The target, a DUF2442 domain-containing protein from Saprospiraceae: MELIWLIKVEYVEDYKLKLFFNDNTIGIVDLRASFHGPIFEPLKEIEYFRKFKLNSWTVEWPNGADFSPEFLHSLAVQNKVELVNK

The starting binder, a nanobody: QVQLVESGGGLVQTGDSLRLSCAASGRTISTFIMGWFRQAPGKERELVAAIGPSGGSTYYADFAKGRFTISRDNAKNMLYLRMSSLKPEDTAVYYCAAYDTSLSSGYHSFFTYWGQGTQVTVSS

Predicted starting complex, target first:
């Protein structure tokens, strides 16, 4: 299995982020439906959600919440952005 | 449930090489992404290197490129970090960490299993 990580993250709107992966995948993901469990409850407040930052691997929030790059990649592929097409 | 135990740390001099080992028990790590992290006093823990489940894909932090090599032996349930050309700024506690790709949908924290750490001290 190839190792996947984020190389860039941009805020889009609401709970949507534009994610850039090391395999050149680019996708906009909507994370609203992914806030499962107590650590994610603060992210439901949009101003807190917007405090995300990219670490060496993935997006994280001040309370330590993060998502695995594998999960984010699966969302990005399912909801792909047609930025580069043939 | 996985336990991770690091070993191989110690006091070395600038320019030396050192190999860290991480023994995993409880379950095989063949489906895990494995990583080495380090934390110096008063600093945040930082990723050093990571390796995919098969060992065919690796990531290195900029400070580690060209000096450190991550590897794994799935048959022995082991993770390794070979460090060469060590510098005083490499002084830190080094942690083994694991993420099981086989059981997760990915909405949780990435690395969930951690070792206790092994101290590496590089004197000038």
């Amino acid at each position: 299995m190839e190792l996947i990580w984020l190389i860039k993250v941009e805020y889009v709107e609401d709970y949507k982020l534009k994610l850039f992966f090391n395999d050149n995948t680019i996708g906009i993901v909507d994370l609203r439906a992914s806030f499962h469990g107590p650590i994610f409850e603060p992210l439901k407040e949009i101003e807190y959600f917007r405090k995300f930052k990219l670490n060496s691997w993935t997006v994280e929030w001040p309370n330590g919440a993060d998502f695995s790059p594998e999960f984010l990649h699966s969302l990005a592929v399912q909801n792909k952005v047609e930025l580069v097409n043939k | 449930q996985v336990q991770l135990v690091e070993s191989g740390g110690g006091l070395v001099q600038t320019g030396d090489s050192l190999r860290l080992s991480c023994a995993a028990s409880g379950r095989t790590i063949s489906t895990f992404i494995m990583g080495w992290f380090r934390q110096a006093p008063g600093k945040e823990r930082e990723l050093v290197a990571a390796i995919g489940p098969s060992g065919g894909s690796t990531y290195y932090a900029d400070f580690a490129k060209g000096r450190f090599t991550i590897s794994r032996d799935n048959a022995k349930n082991m993770l390794y970090l070979r460090m060469s050309s060590l510098k005083p700024e490499d002084t830190a506690v080094y942690y083994c960490a694991a993420y099981d790709t086989s059981l997760s949908s990915g909405y949780h924290s990435f690395f969930t299993y951690w070792g206790q750490g092994t101290q590496v001290t590089v004197s000038s």

The site combined the target's N-terminal residues (Met1 to Trp5), loops bearing His36, Trp57 and Asp66 to Ser68, and helical residues including Phe40, Glu70 and Phe71. The binder's CDR1 and CDR2 met the N-terminal stretch, its Leu47 and Ala50 lay against target Trp57, and CDR3 reached target His36, Trp57 and the region around Ser68. Numbering is sequential along each chain, not by an antibody scheme.

All structures and binding outcomes here were computed; none was measured. Each step mutated the baseline, the best design so far, and only improvements were carried forward.

## Step 1: I33Y

Binder Ile33, in CDR1, rested on target Leu3. Compared with the baseline, the binder carrying I33Y showed a predicted loss of affinity. No reliable pose emerged; the ring may have been too bulky beside Leu3.

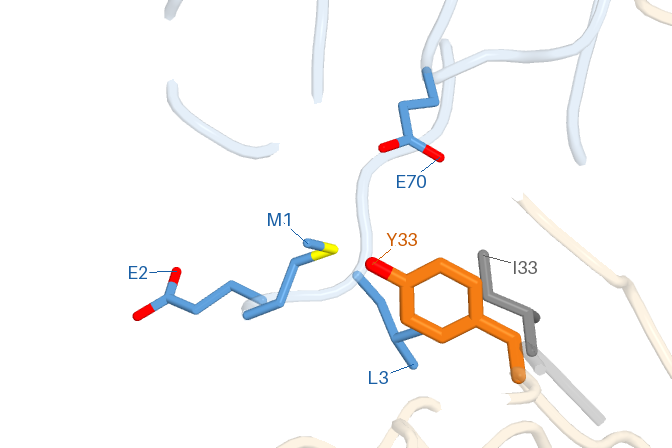
I33Y, with the old side chain gray, the new one orange, and target Met1, Glu2, Leu3 and Glu70 blue. Dashes in these pictures mark polar contacts in a single prediction; the text goes by what most predictions agree on, which may be fewer bonds.

## Step 2: Y59G/Y107V

Binder Tyr59 (CDR2) lay against target Trp5, and Tyr107 (CDR3) against target His36. The variant was predicted to bind about as well as the baseline. Both replacements only grazed the target, but the pose shifted, adding hydrogen bonds from the binder's backbone to target Leu3 and Ser56. These may have offset the lost packing.

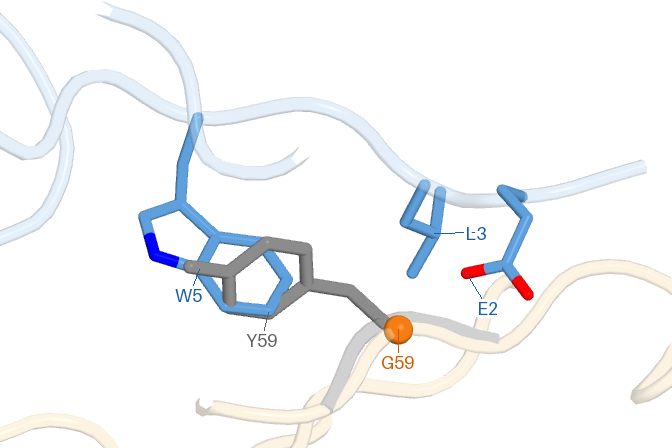
Y59G near target Glu2, Leu3 and Trp5, with the old binder laid onto the new pose.

## Step 3: Y59W/T101L

Binder Tyr59 touched target Trp5, while Thr101 in CDR3 had no steady partner. The computed effect on binding was roughly null. Trp59 spanned target Trp5, Ser56 and Trp57 and hydrogen-bonded to the Ser56 backbone, and Leu101 reached target Glu70. Binder Phe110 lost its backbone bond to target Asp66, perhaps cancelling these gains.

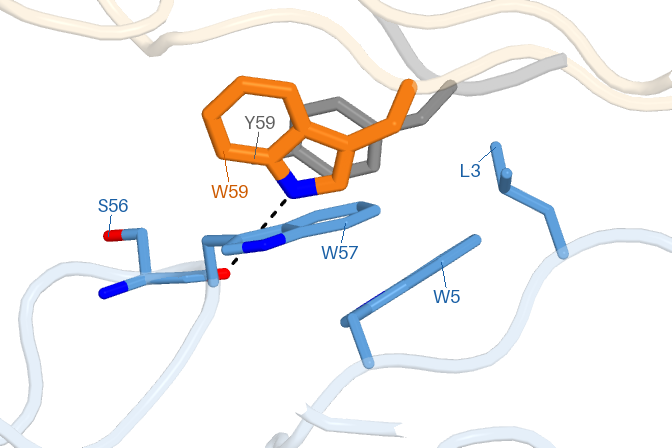
Y59W with target Leu3, Trp5, Ser56 and Trp57.

## Step 4: Y107S/F111L

In CDR3, Tyr107 met target His36, whereas Phe111 made no lasting target contact. The modelled interaction lost strength against the baseline. The pose was uncertain, so neither mutation could be singled out; the rings may have helped shape the loop.

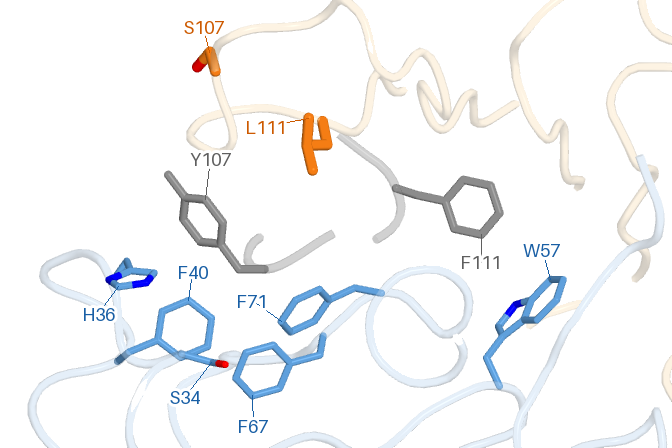
Y107S/F111L laid onto the earlier pose, near target His36, Phe40 and Trp57.

## Step 5: S57L

Binder Ser57, in CDR2, sat against target Glu2 and Leu3. In the prediction, S57L seemed unfavorable to binding. No dependable pose was found, but leucine may have needed more room than the target's N-terminus allowed.

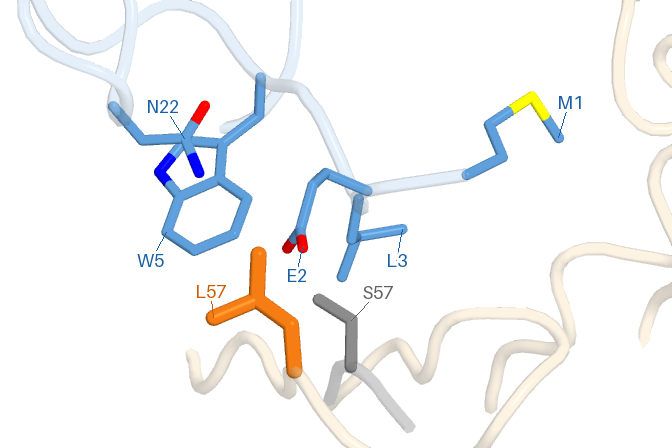
S57L beside target Met1, Glu2, Leu3 and Trp5.

## Step 6: Y59R

Binder Tyr59 leaned on target Trp5. Checked in silico, Y59R looked like an upgrade, and it entered the baseline. Arg59 kept the Trp5 contact and hydrogen-bonded to the backbone of target Ser56. Arginine's long stem and polar tip probably suited this pairing of a ring and a backbone carbonyl. Tryptophan had bonded to the same backbone in step 3 without net gain, though alongside a second mutation and a lost bond elsewhere.

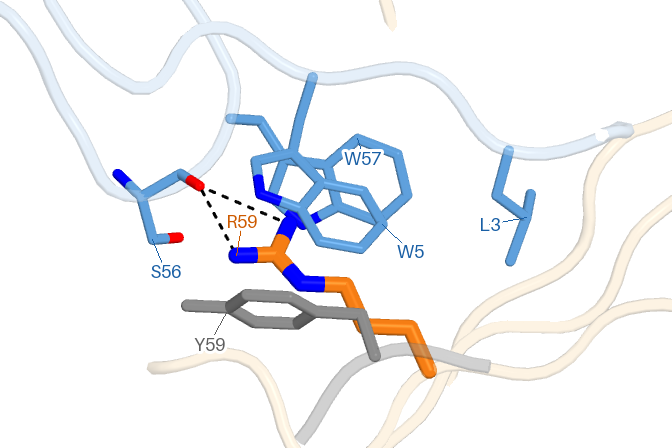
Y59R with target Leu3, Trp5, Ser56 and Trp57.

## Step 7: G52R/F110H

Binder Gly52 (CDR2) skimmed target Glu2 and Leu3. Phe110 (CDR3) packed against target Trp57, Ser68 and Pro69, with its backbone bonded to Asp66. Relative to the baseline, the variant showed a large loss of predicted affinity. Without a trustworthy pose, crowding at binder position 52 and poorer packing at 110 both remained possible causes.

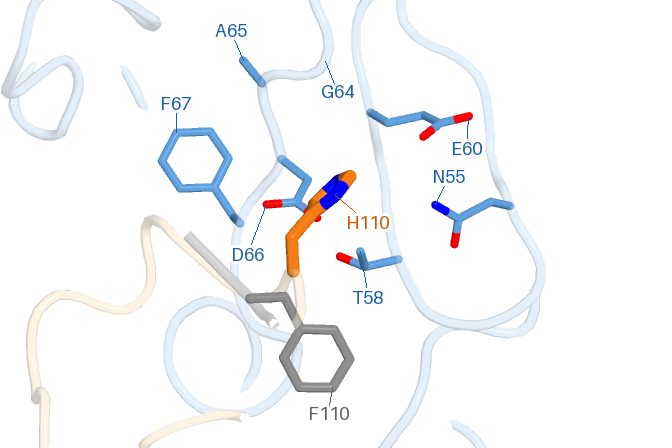
F110H laid onto the earlier pose, near target Thr58, Asp66 and Phe67.

## Step 8: Y99I/F110H

Binder Tyr99, in CDR3, hydrogen-bonded to target Ser68, within the patch that binder Phe110 covered. The variant was predicted to bind far worse than the baseline. In a shifted pose, Ile99 touched target Trp57 and His110 bonded to target Asp66, but binder His108 lost its backbone bond to target Ser68 and its contact with Phe71. The new contacts apparently could not repay that disruption.

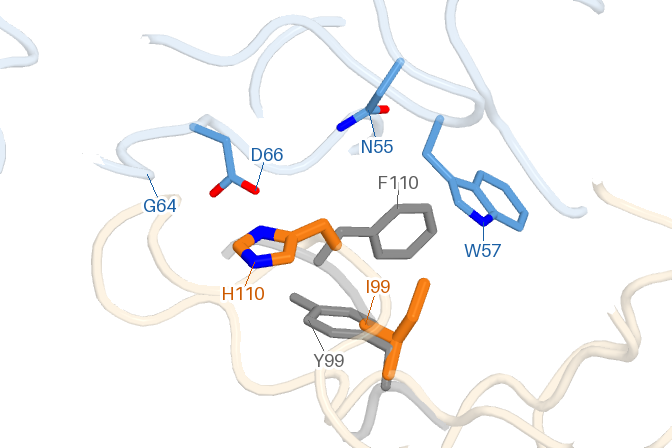
Y99I/F110H near target Trp57 and Asp66, with the old binder laid onto the new pose.

## Step 9: I51T/H108Q

Binder Ile51 (CDR2) brushed target Leu3, while His108 (CDR3) paired backbones with target Ser68 and touched Phe71. The computed effect on binding was negligible. Thr51 remained marginal, and Gln108 only grazed target Phe67 and Ser68. The contacts did not explain why this loosening cost so little.

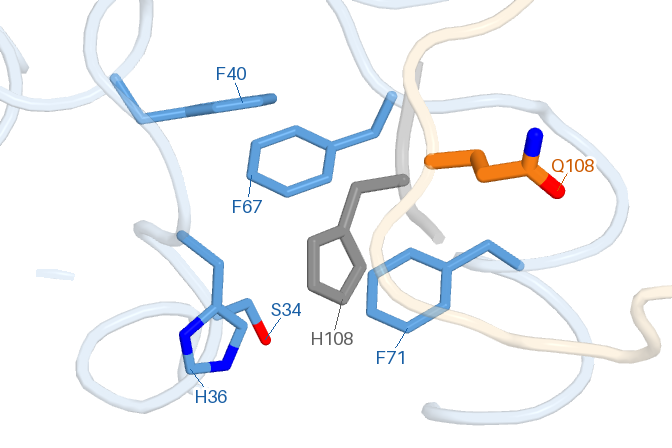
H108Q among target His36, Phe40, Phe67 and Phe71.

## Step 10: S57I

Binder Ser57 now rested on target Leu3. With S57I, the modelled interaction lost much of its strength. Ile57 touched target Glu2 and Leu3, but binder Tyr99 and His108 both lost their hydrogen bonds to target Ser68, with Tyr99 turning to target Glu70. The branched side chain may have levered CDR3 out of position.

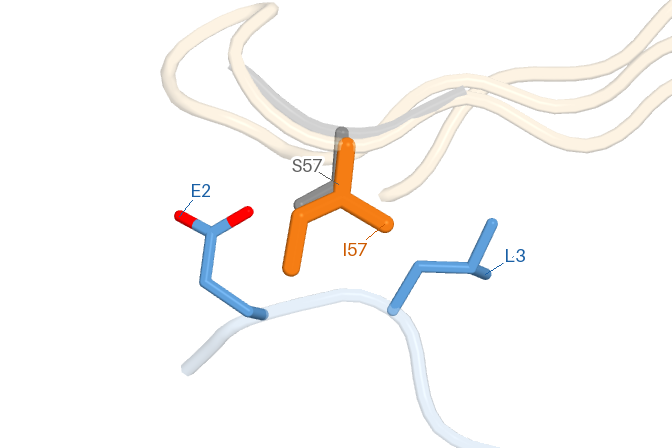
S57I beside target Glu2 and Leu3, with the old binder laid onto the new pose.

## Step 11: S57F

The same binder serine, next to target Leu3, became phenylalanine. The mutation appeared strongly unfavorable to predicted binding. It yielded no credible pose, though the outcome again suggested limited space.

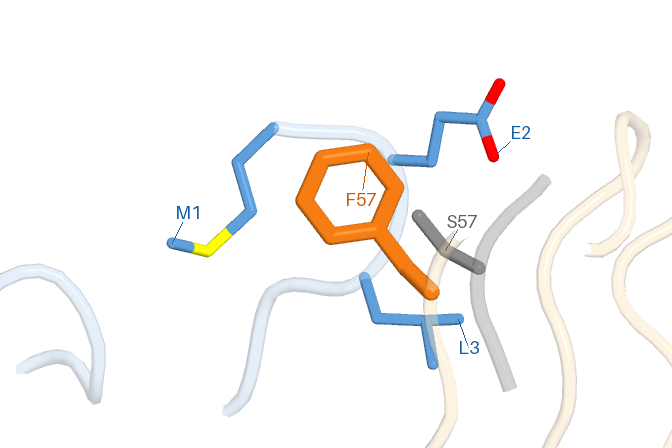
S57F beside target Met1, Glu2 and Leu3.

## Step 12: G52H/S57H

Binder Gly52 lightly touched target Glu2 and Leu3, and binder Ser57 lay against the latter. In silico, the pair looked like a downgrade. Both histidines packed against the target's N-terminus, and His57 bonded to the Leu3 backbone, yet binder His108 let go of target Ser68 and Phe71. Bulk in CDR2 again seemed to come at CDR3's expense.

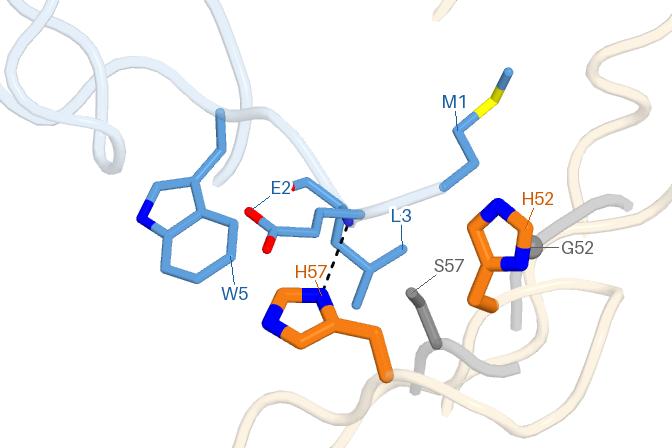
G52H/S57H with target Met1, Glu2, Leu3 and Trp5.

## Step 13: R59F/F110N

Binder Arg59 engaged target Trp5 and Ser56, while Phe110 engaged target Trp57, Asp66, Ser68 and Pro69. The variant showed lower predicted affinity than the baseline. Phe59 lay against target Trp5, Ser56 and Trp57 but lacked arginine's hydrogen bond, Asn110 found no steady partner, and both bonds to target Ser68 disappeared. Either mutation could have been responsible.

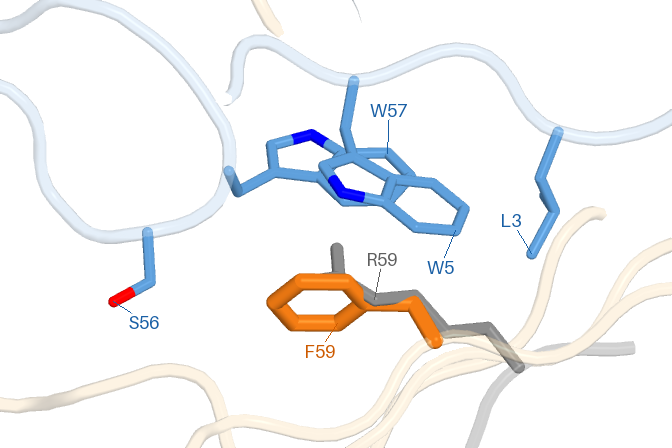
R59F with target Leu3, Trp5, Ser56 and Trp57.

## Step 14: H108L/S109F

Binder His108 held target Ser68 and Phe71, while neighboring Ser109 only skirted target Phe40 and Asp66 to Ser68. Next to the baseline, the variant was expected to bind worse. Leu108 met target Phe40, and Phe109 took up the contacts that binder Phe110 had made. This suggested a slip in loop register, which may also have pulled binder Tyr99 off target Ser68.

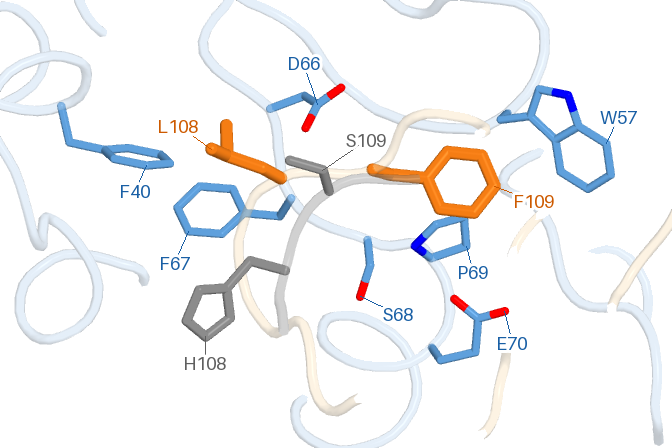
H108L/S109F near target Phe40, Trp57, Asp66 and Ser68, with the old binder laid onto the new pose.

## Step 15: H108R/F110S

Binder His108 contacted target Ser68 and Phe71; Phe110 covered target Trp57, Ser68 and Pro69 and made a backbone bond to Asp66. The computed effect was strongly favorable, and both mutations joined Y59R in the baseline.

Arg108 preserved the histidine's contacts. Ser110 kept the backbone bond to target Asp66 and added a side-chain bond, a hydroxyl being a good partner for a carboxylate. Binder Tyr99 exchanged its bond to target Ser68 for bonds to Trp57 and Glu70, and packed against Trp57 as binder Leu47 left it. Removing the phenyl ring may have made room for this polar network, although neither mutation was tested alone.

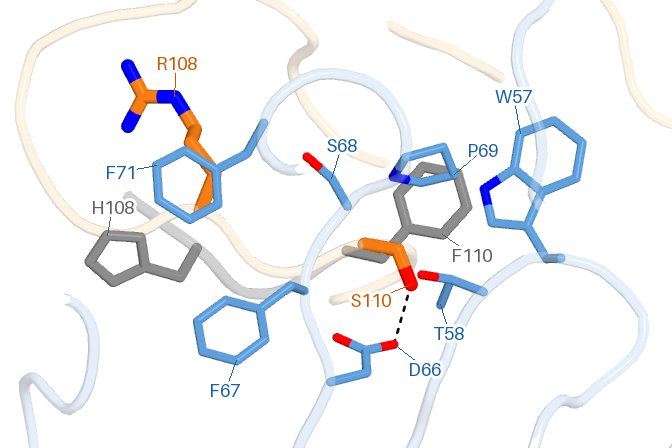
H108R/F110S with target Trp57, Asp66, Ser68 and Phe71.

## Step 16: Y99F/F111I

Binder Tyr99 bonded to target Trp57 and Glu70, and binder Phe111 now lay against that tryptophan too. The modelled interaction weakened greatly against the baseline. The pose was unresolved, but losing the tyrosine hydroxyl, the aromatic ring at binder position 111, or both plausibly undid the grip around Trp57.

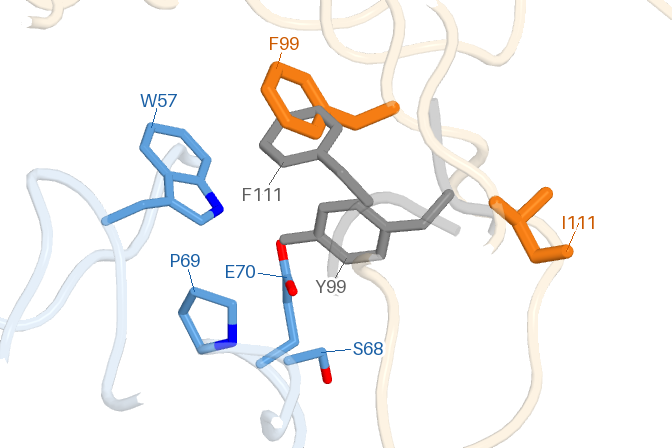
Y99F/F111I with target Trp57, Ser68, Pro69 and Glu70.

## The resulting design

The best design was that of step 15, carrying Y59R/H108R/F110S. It was predicted to bind far better than the start, with a confidently modelled interface.

Its sequence: QVQLVESGGGLVQTGDSLRLSCAASGRTISTFIMGWFRQAPGKERELVAAIGPSGGSTRYADFAKGRFTISRDNAKNMLYLRMSSLKPEDTAVYYCAAYDTSLSSGYRSSFTYWGQGTQVTVSS

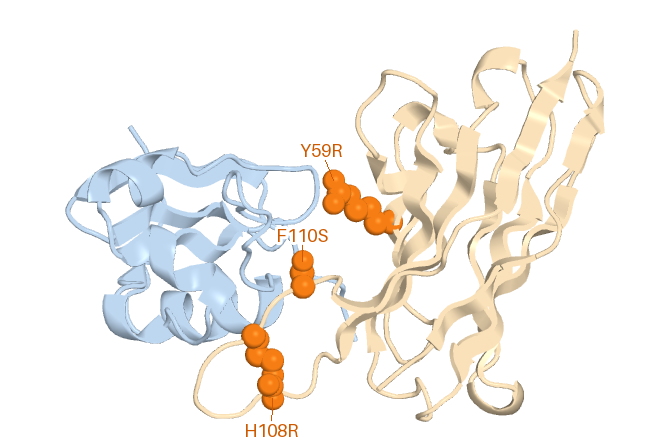
The final complex, with the target pale blue, the binder pale orange and the mutated side chains as orange spheres.

The predictions favored a CDR3 that hydrogen-bonded along target Asp66 to Ser68, using Arg108, Ser109 and a small hydroxyl-bearing Ser110. Aromatic binder residues flanked this run: Tyr99 bridged target Trp57 and Glu70, Phe111 met Trp57, and Tyr107 covered target His36, Phe40 and Phe67. Elsewhere they favored a long hydrogen-bond donor, arginine, at binder position 59, and compact Ile33, Gly52 and Ser57 near target Leu3.

They disfavored bulk at binder position 57 most consistently, along with the combinations that replaced Tyr99 or put histidine or asparagine at 110. Extra local packing tended not to improve predicted binding when CDR3 lost its hold on target Ser68.